The target was a bacterial DUF1330 domain-containing protein, with the sequence: MRYARAIIGTHRNRPLHDFMPDSAPAYLIGHITIKDEAKWARYRAGVPATLEPWGGELVFRGRRAAVLAGHHDATDTVVLRFPDLASLQGWFNSSAYQALIPVREQAADVVLVAYES

The starting binder was a nanobody (VHH), with the sequence: QVQLQESGGGLVQAGGSLRLSCTTSGFTSRLLELSWFRQAPGEEREFVGEILVNSGSTRYADSVKGRFTISRDNAKNTFYLQMNSLKTEDTAVYYCARELSYSPGDPGAGSDPWGQGTQVTVSS

The site comprised a helical stretch of the target from Glu37 to Glu52, a turn at Gly55 and Gly56, and strand residues including Glu57, Leu58, Arg61 and Arg63. The nanobody framework lay against the start of the helical stretch, CDR1 and CDR2 faced the target's arginines, and CDR3 reached the strand at Leu58. Numbering is sequential along each chain and follows no antibody scheme. All structures and binding outcomes were computational predictions, and none was measured. Each mutant was made from, and compared with, the best design so far, termed the reference.

The CDR3 swap Gly105→Ser was inferior by the score. Neither residue made a persistent contact with the target. Binder Ser103 lost its hydrogen bond to target Glu57, although salt bridges formed elsewhere, so glycine may have permitted a more suitable loop conformation.

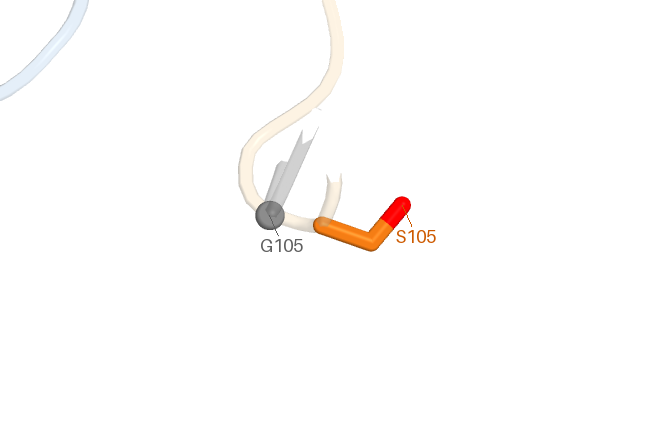
Gly105→Ser, with the old binder superposed on the new pose, the old side chain gray and the new one orange; target residues, blue in close-ups, are too distant to appear here. Only one of the repeated predictions is pictured each time, with dashes for its possible hydrogen bonds; the text goes by what most predictions agree on, which may be fewer bonds.

Pairing Ser57→Asp in CDR2 with Tyr102→Ile in CDR3 gave a far inferior mutant. In the reference, Ser57 hydrogen-bonded to target Arg63, while Tyr102 rested against target Leu51 and formed a backbone-to-backbone hydrogen bond with target Leu58. The mutant could not be placed reliably, and the effects of the two swaps could not be separated.

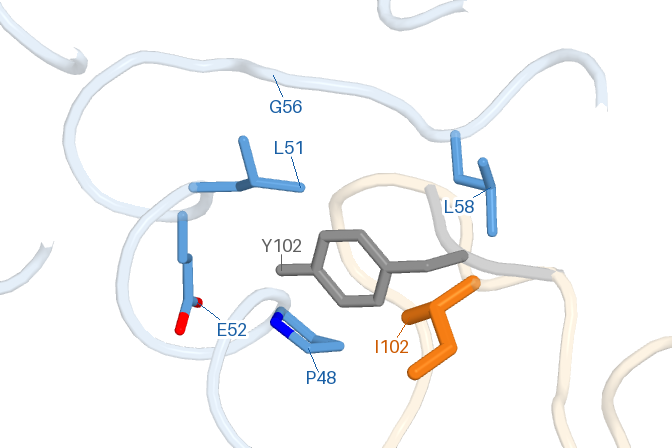
Tyr102→Ile, superposed on the earlier pose, with target Pro48, Leu51, Glu52 and Leu58.

Tyr102→Asp alone was far inferior by the score. No dependable binding mode was predicted. A short carboxylate was probably a poor substitute for an aromatic ring on target Leu51, especially near the target's acidic Glu52 and Glu57.

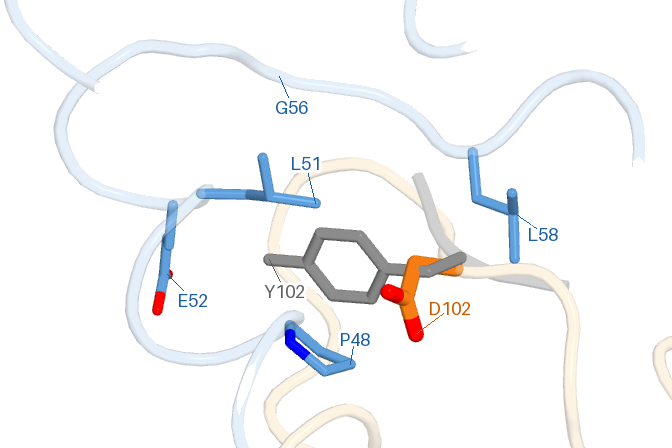
Tyr102→Asp, superposed on the earlier pose, beside target Pro48, Leu51, Glu52 and Leu58.

Ser57→Arg left the score essentially unchanged. The serine's hydrogen bond to target Arg63 disappeared, and arginine found no lasting partner. Binder Glu33 also lost its salt bridge to target Arg61, suggesting that both interactions were dispensable. The swap was not retained.

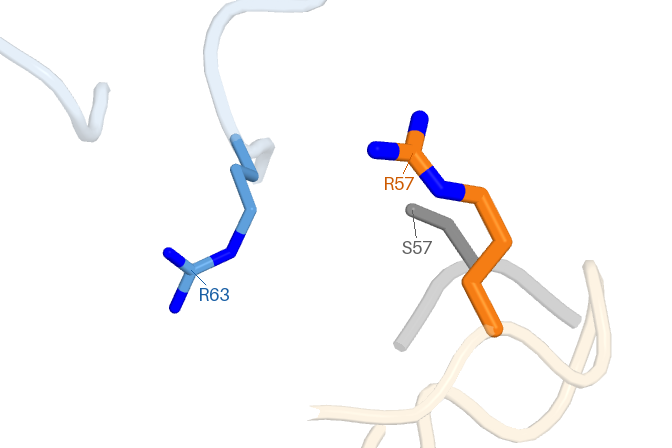
Ser57→Arg, with target Arg63.

The CDR3 mutant Ser101→Arg scored on a par with the reference and was set aside. Both side chains only grazed target Leu58, so the added length and charge apparently had little to engage.

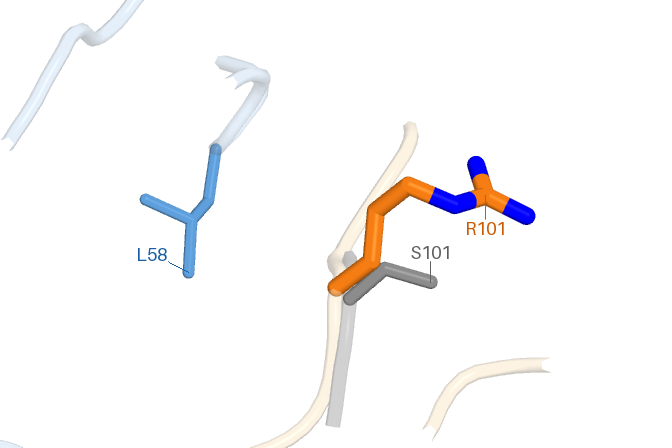
Ser101→Arg, with target Leu58.

Glu33→Trp in CDR1, combined with Leu52→Trp in CDR2, proved inferior by the score. Position 33 exchanged salt bridges to target Arg44 and Arg61 for packing against Arg44. Position 52 shifted from target Arg63 to Arg61 and Gly62, and binder Glu50 lost its salt bridge to Arg63. Aromatic bulk seemingly could not replace charge pairing on this basic patch.

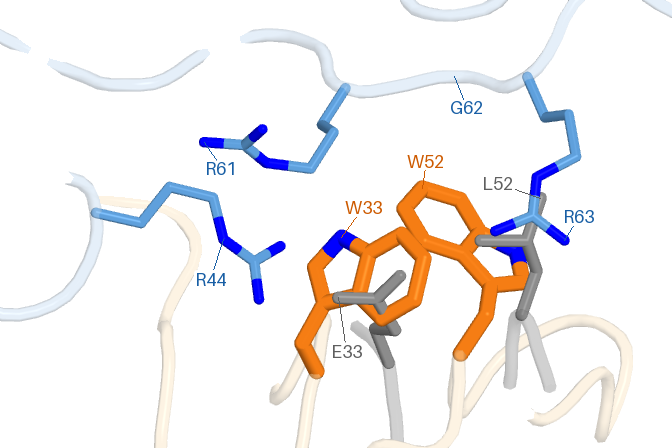
Glu33→Trp and Leu52→Trp, with target Arg44, Arg61, Gly62 and Arg63.

The mutant carrying Tyr102→Trp and Gly105→Ser was inferior to the reference. Tryptophan preserved the contacts with target Leu51 and Leu58 and extended to Glu52, Gly56 and Glu57. However, binder Ser103 lost its hydrogen bond to Glu57, and binder Glu33 its bridge to target Arg61. Because Gly105→Ser had been unfavorable alone, the decline could not be assigned to tryptophan.

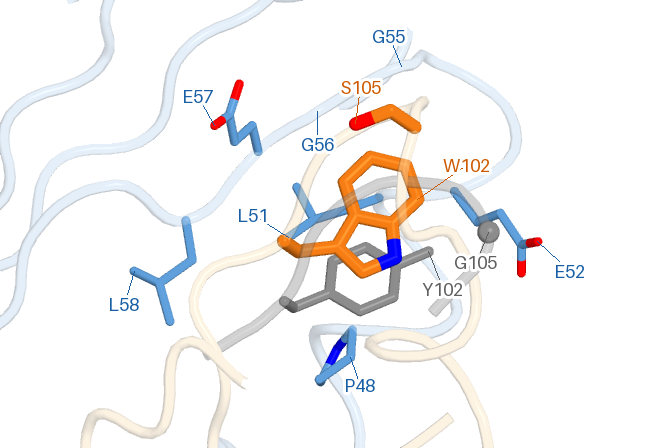
Tyr102→Trp and Gly105→Ser, with target Leu51, Glu52, Gly56, Glu57 and Leu58.

Together, Arg59→Lys in CDR2 and Gly110→Asp in CDR3 were superior by the score, and both entered the reference. Lysine kept the salt bridge to target Glu37 without arginine's close approach to the like-charged target Arg63. Asp110 brushed target Ala49, whereas glycine had had no stable contact. Reduced repulsion was a plausible contributor, but neither swap was tested alone.

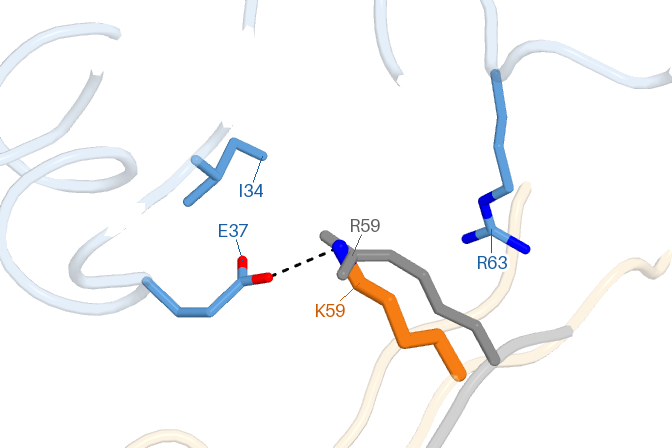
Arg59→Lys, with target Ile34, Glu37 and Arg63.

Tyr102→Leu with Ser103→Asp produced a far inferior score. Tyr102 had covered target Pro48 and Leu51, and Ser103 had hydrogen-bonded to target Glu57, but the mutant's placement was uncertain. Removal of the ring and the arrival of an acid beside Glu57 may each have contributed.

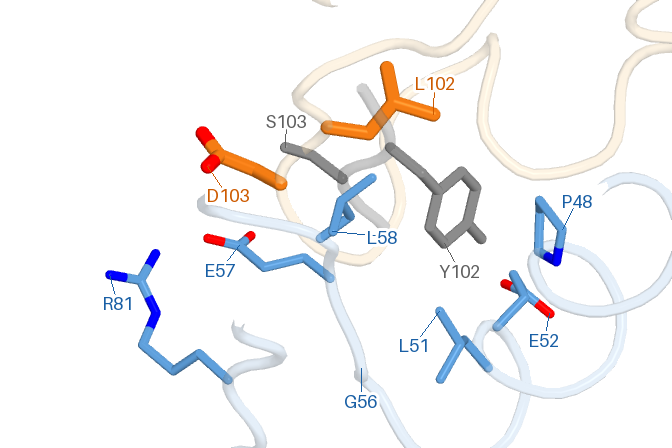
Tyr102→Leu and Ser103→Asp, with target Pro48, Leu51, Glu57 and Leu58.

The combination of Tyr102→Asp and Asp110→Asn was far inferior to the reference. No credible complex emerged in which to assess new contacts. Asp110 had only skimmed target Ala49, and the earlier result for Tyr102→Asp alone suggested that this swap sufficed to explain the drop.

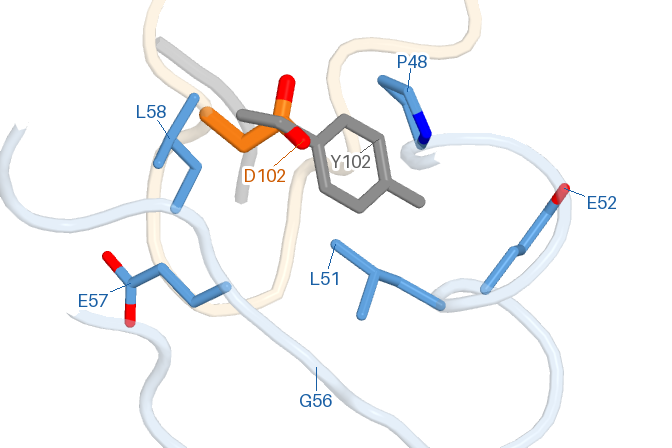
Tyr102→Asp, overlaid on the earlier pose, with target Pro48, Leu51, Glu52, Glu57 and Leu58.

The CDR1 swaps Leu32→Ile and Glu33→Asp made no appreciable difference to the score and were not kept. Ile32 maintained contact with target Leu58 and added Arg61, while the shorter Asp33 bridged to target Arg44 but no longer to Arg61. An acid that reached Arg44 appeared adequate in this setting.

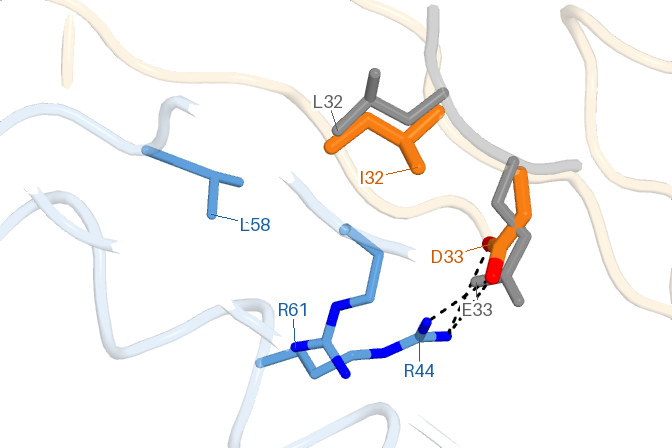
Leu32→Ile and Glu33→Asp, with target Arg44, Leu58 and Arg61.

With Leu52→Trp and Tyr102→Arg, the score was far inferior. Leu52 had lain against target Arg63, and Tyr102 against target Pro48 and Leu51; the mutant had no reliably predicted orientation. This matched the other non-aromatic replacements of Tyr102, although Trp52 may have shared responsibility.

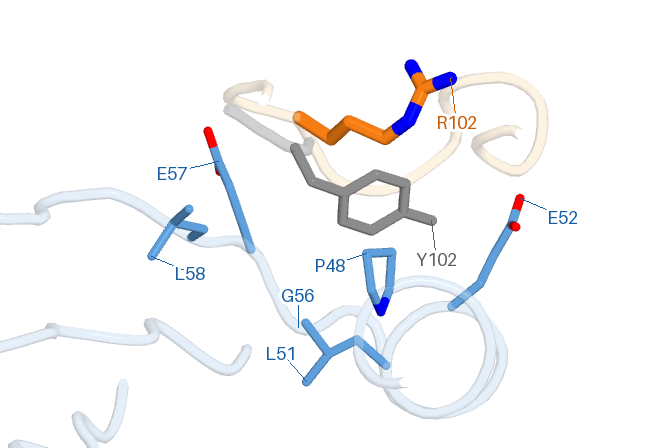
Tyr102→Arg, with target Pro48, Leu51, Glu52, Glu57 and Leu58.

Glu50→Asp in CDR2 was superior by the score and was carried forward. Both acids formed a salt bridge with target Arg63 and sat near the like-charged target Glu37. Elsewhere, binder Tyr102 gained contact with target Glu52, but binder Ser57 and Thr58 lost hydrogen bonds to Arg63, and binder Lys59 now lay close to that arginine. These mixed changes did not readily explain the gain.

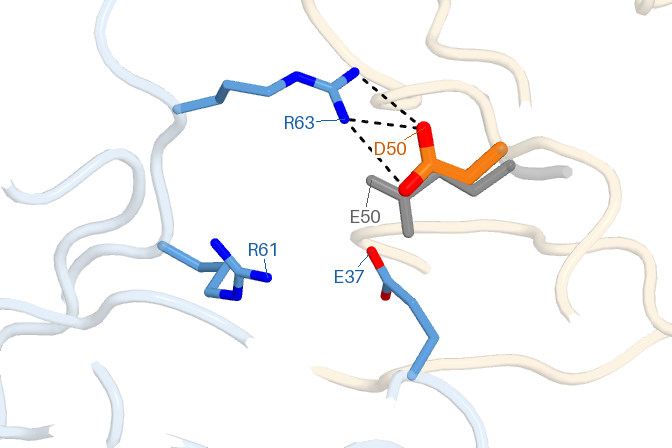
Glu50→Asp, with target Glu37, Arg61 and Arg63.

Gly108→Val in CDR3 yielded a superior mutant, which became the reference. Glycine had made no consistent contact, whereas valine nestled against target Ala49 and Glu52. The small branched side chain probably helped by covering more of the helical surface.

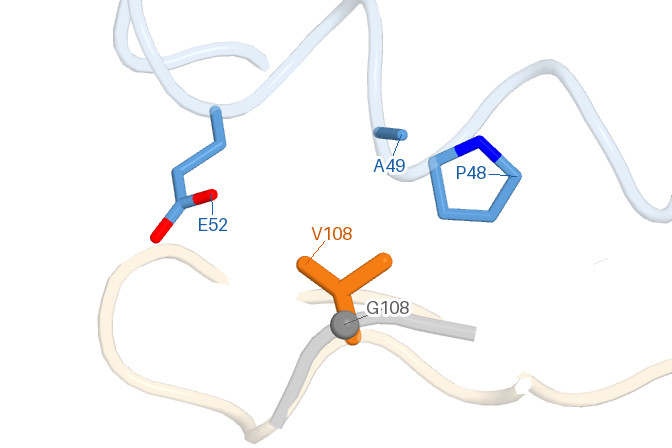
Gly108→Val, with target Pro48, Ala49 and Glu52.

Lys59→Arg together with Tyr102→Trp was inferior by the score, and the reference stood. Arginine, like lysine, bridged to target Glu37 and lay against target Arg63. Tryptophan reproduced tyrosine's contacts with target Pro48, Leu51, Glu52 and Leu58. The contacts therefore revealed neither the cause nor the swap responsible.

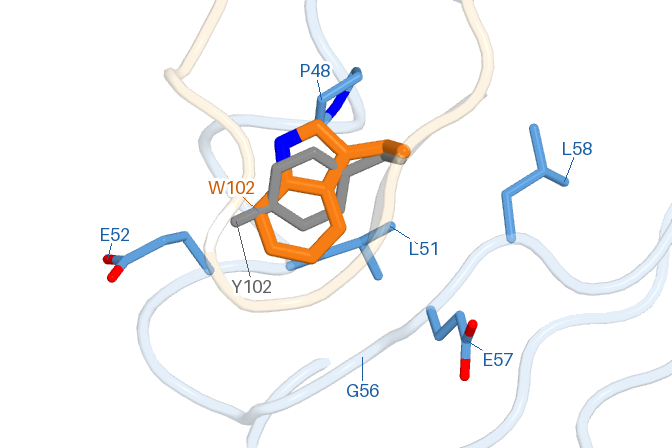
Tyr102→Trp, with target Pro48, Leu51, Glu52 and Leu58.

The best design overall carried Glu50→Asp, Arg59→Lys, Gly108→Val and Gly110→Asp. It was far superior to the starting nanobody by the score, and its interface was predicted with confidence. Its sequence was: QVQLQESGGGLVQAGGSLRLSCTTSGFTSRLLELSWFRQAPGEEREFVGDILVNSGSTKYADSVKGRFTISRDNAKNTFYLQMNSLKTEDTAVYYCARELSYSPGDPVADSDPWGQGTQVTVSS

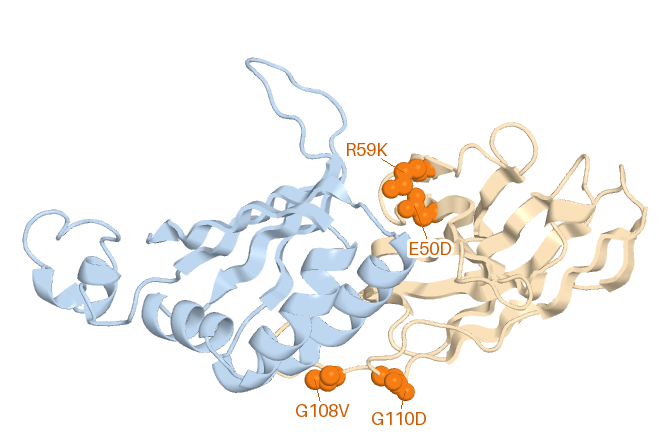
The final complex, with the target pale blue, the binder pale orange and side chains that differ from the start shown as orange spheres.

Overall, the predictions favored tyrosine at binder position 102, lying over target Pro48, Leu51 and Glu52 with its backbone bonded to Leu58. Nearby, they favored a serine at 103 able to hydrogen-bond with target Glu57, glycine at 105 and a small hydrophobic side chain, valine, at 108. Target Arg44, Arg61 and Arg63 were met by binder acids at 33, 50 and 99, with aspartate preferred at 50. Binder Lys59, paired with target Glu37, was favored in combination with Asp110. Binder Phe37, Phe47, Pro113 and Trp114 covered the target helix from Glu37 to Ala45, although these residues, like Glu99, were never varied.

The predictions weighed most heavily against losing the ring at binder position 102: every mutant lacking it was far inferior, though only aspartate was tested alone. They also disfavored serine at 105, paired tryptophans at 33 and 52, and both combinations containing Trp102. Arginine at 57 or 101 offered no predicted benefit.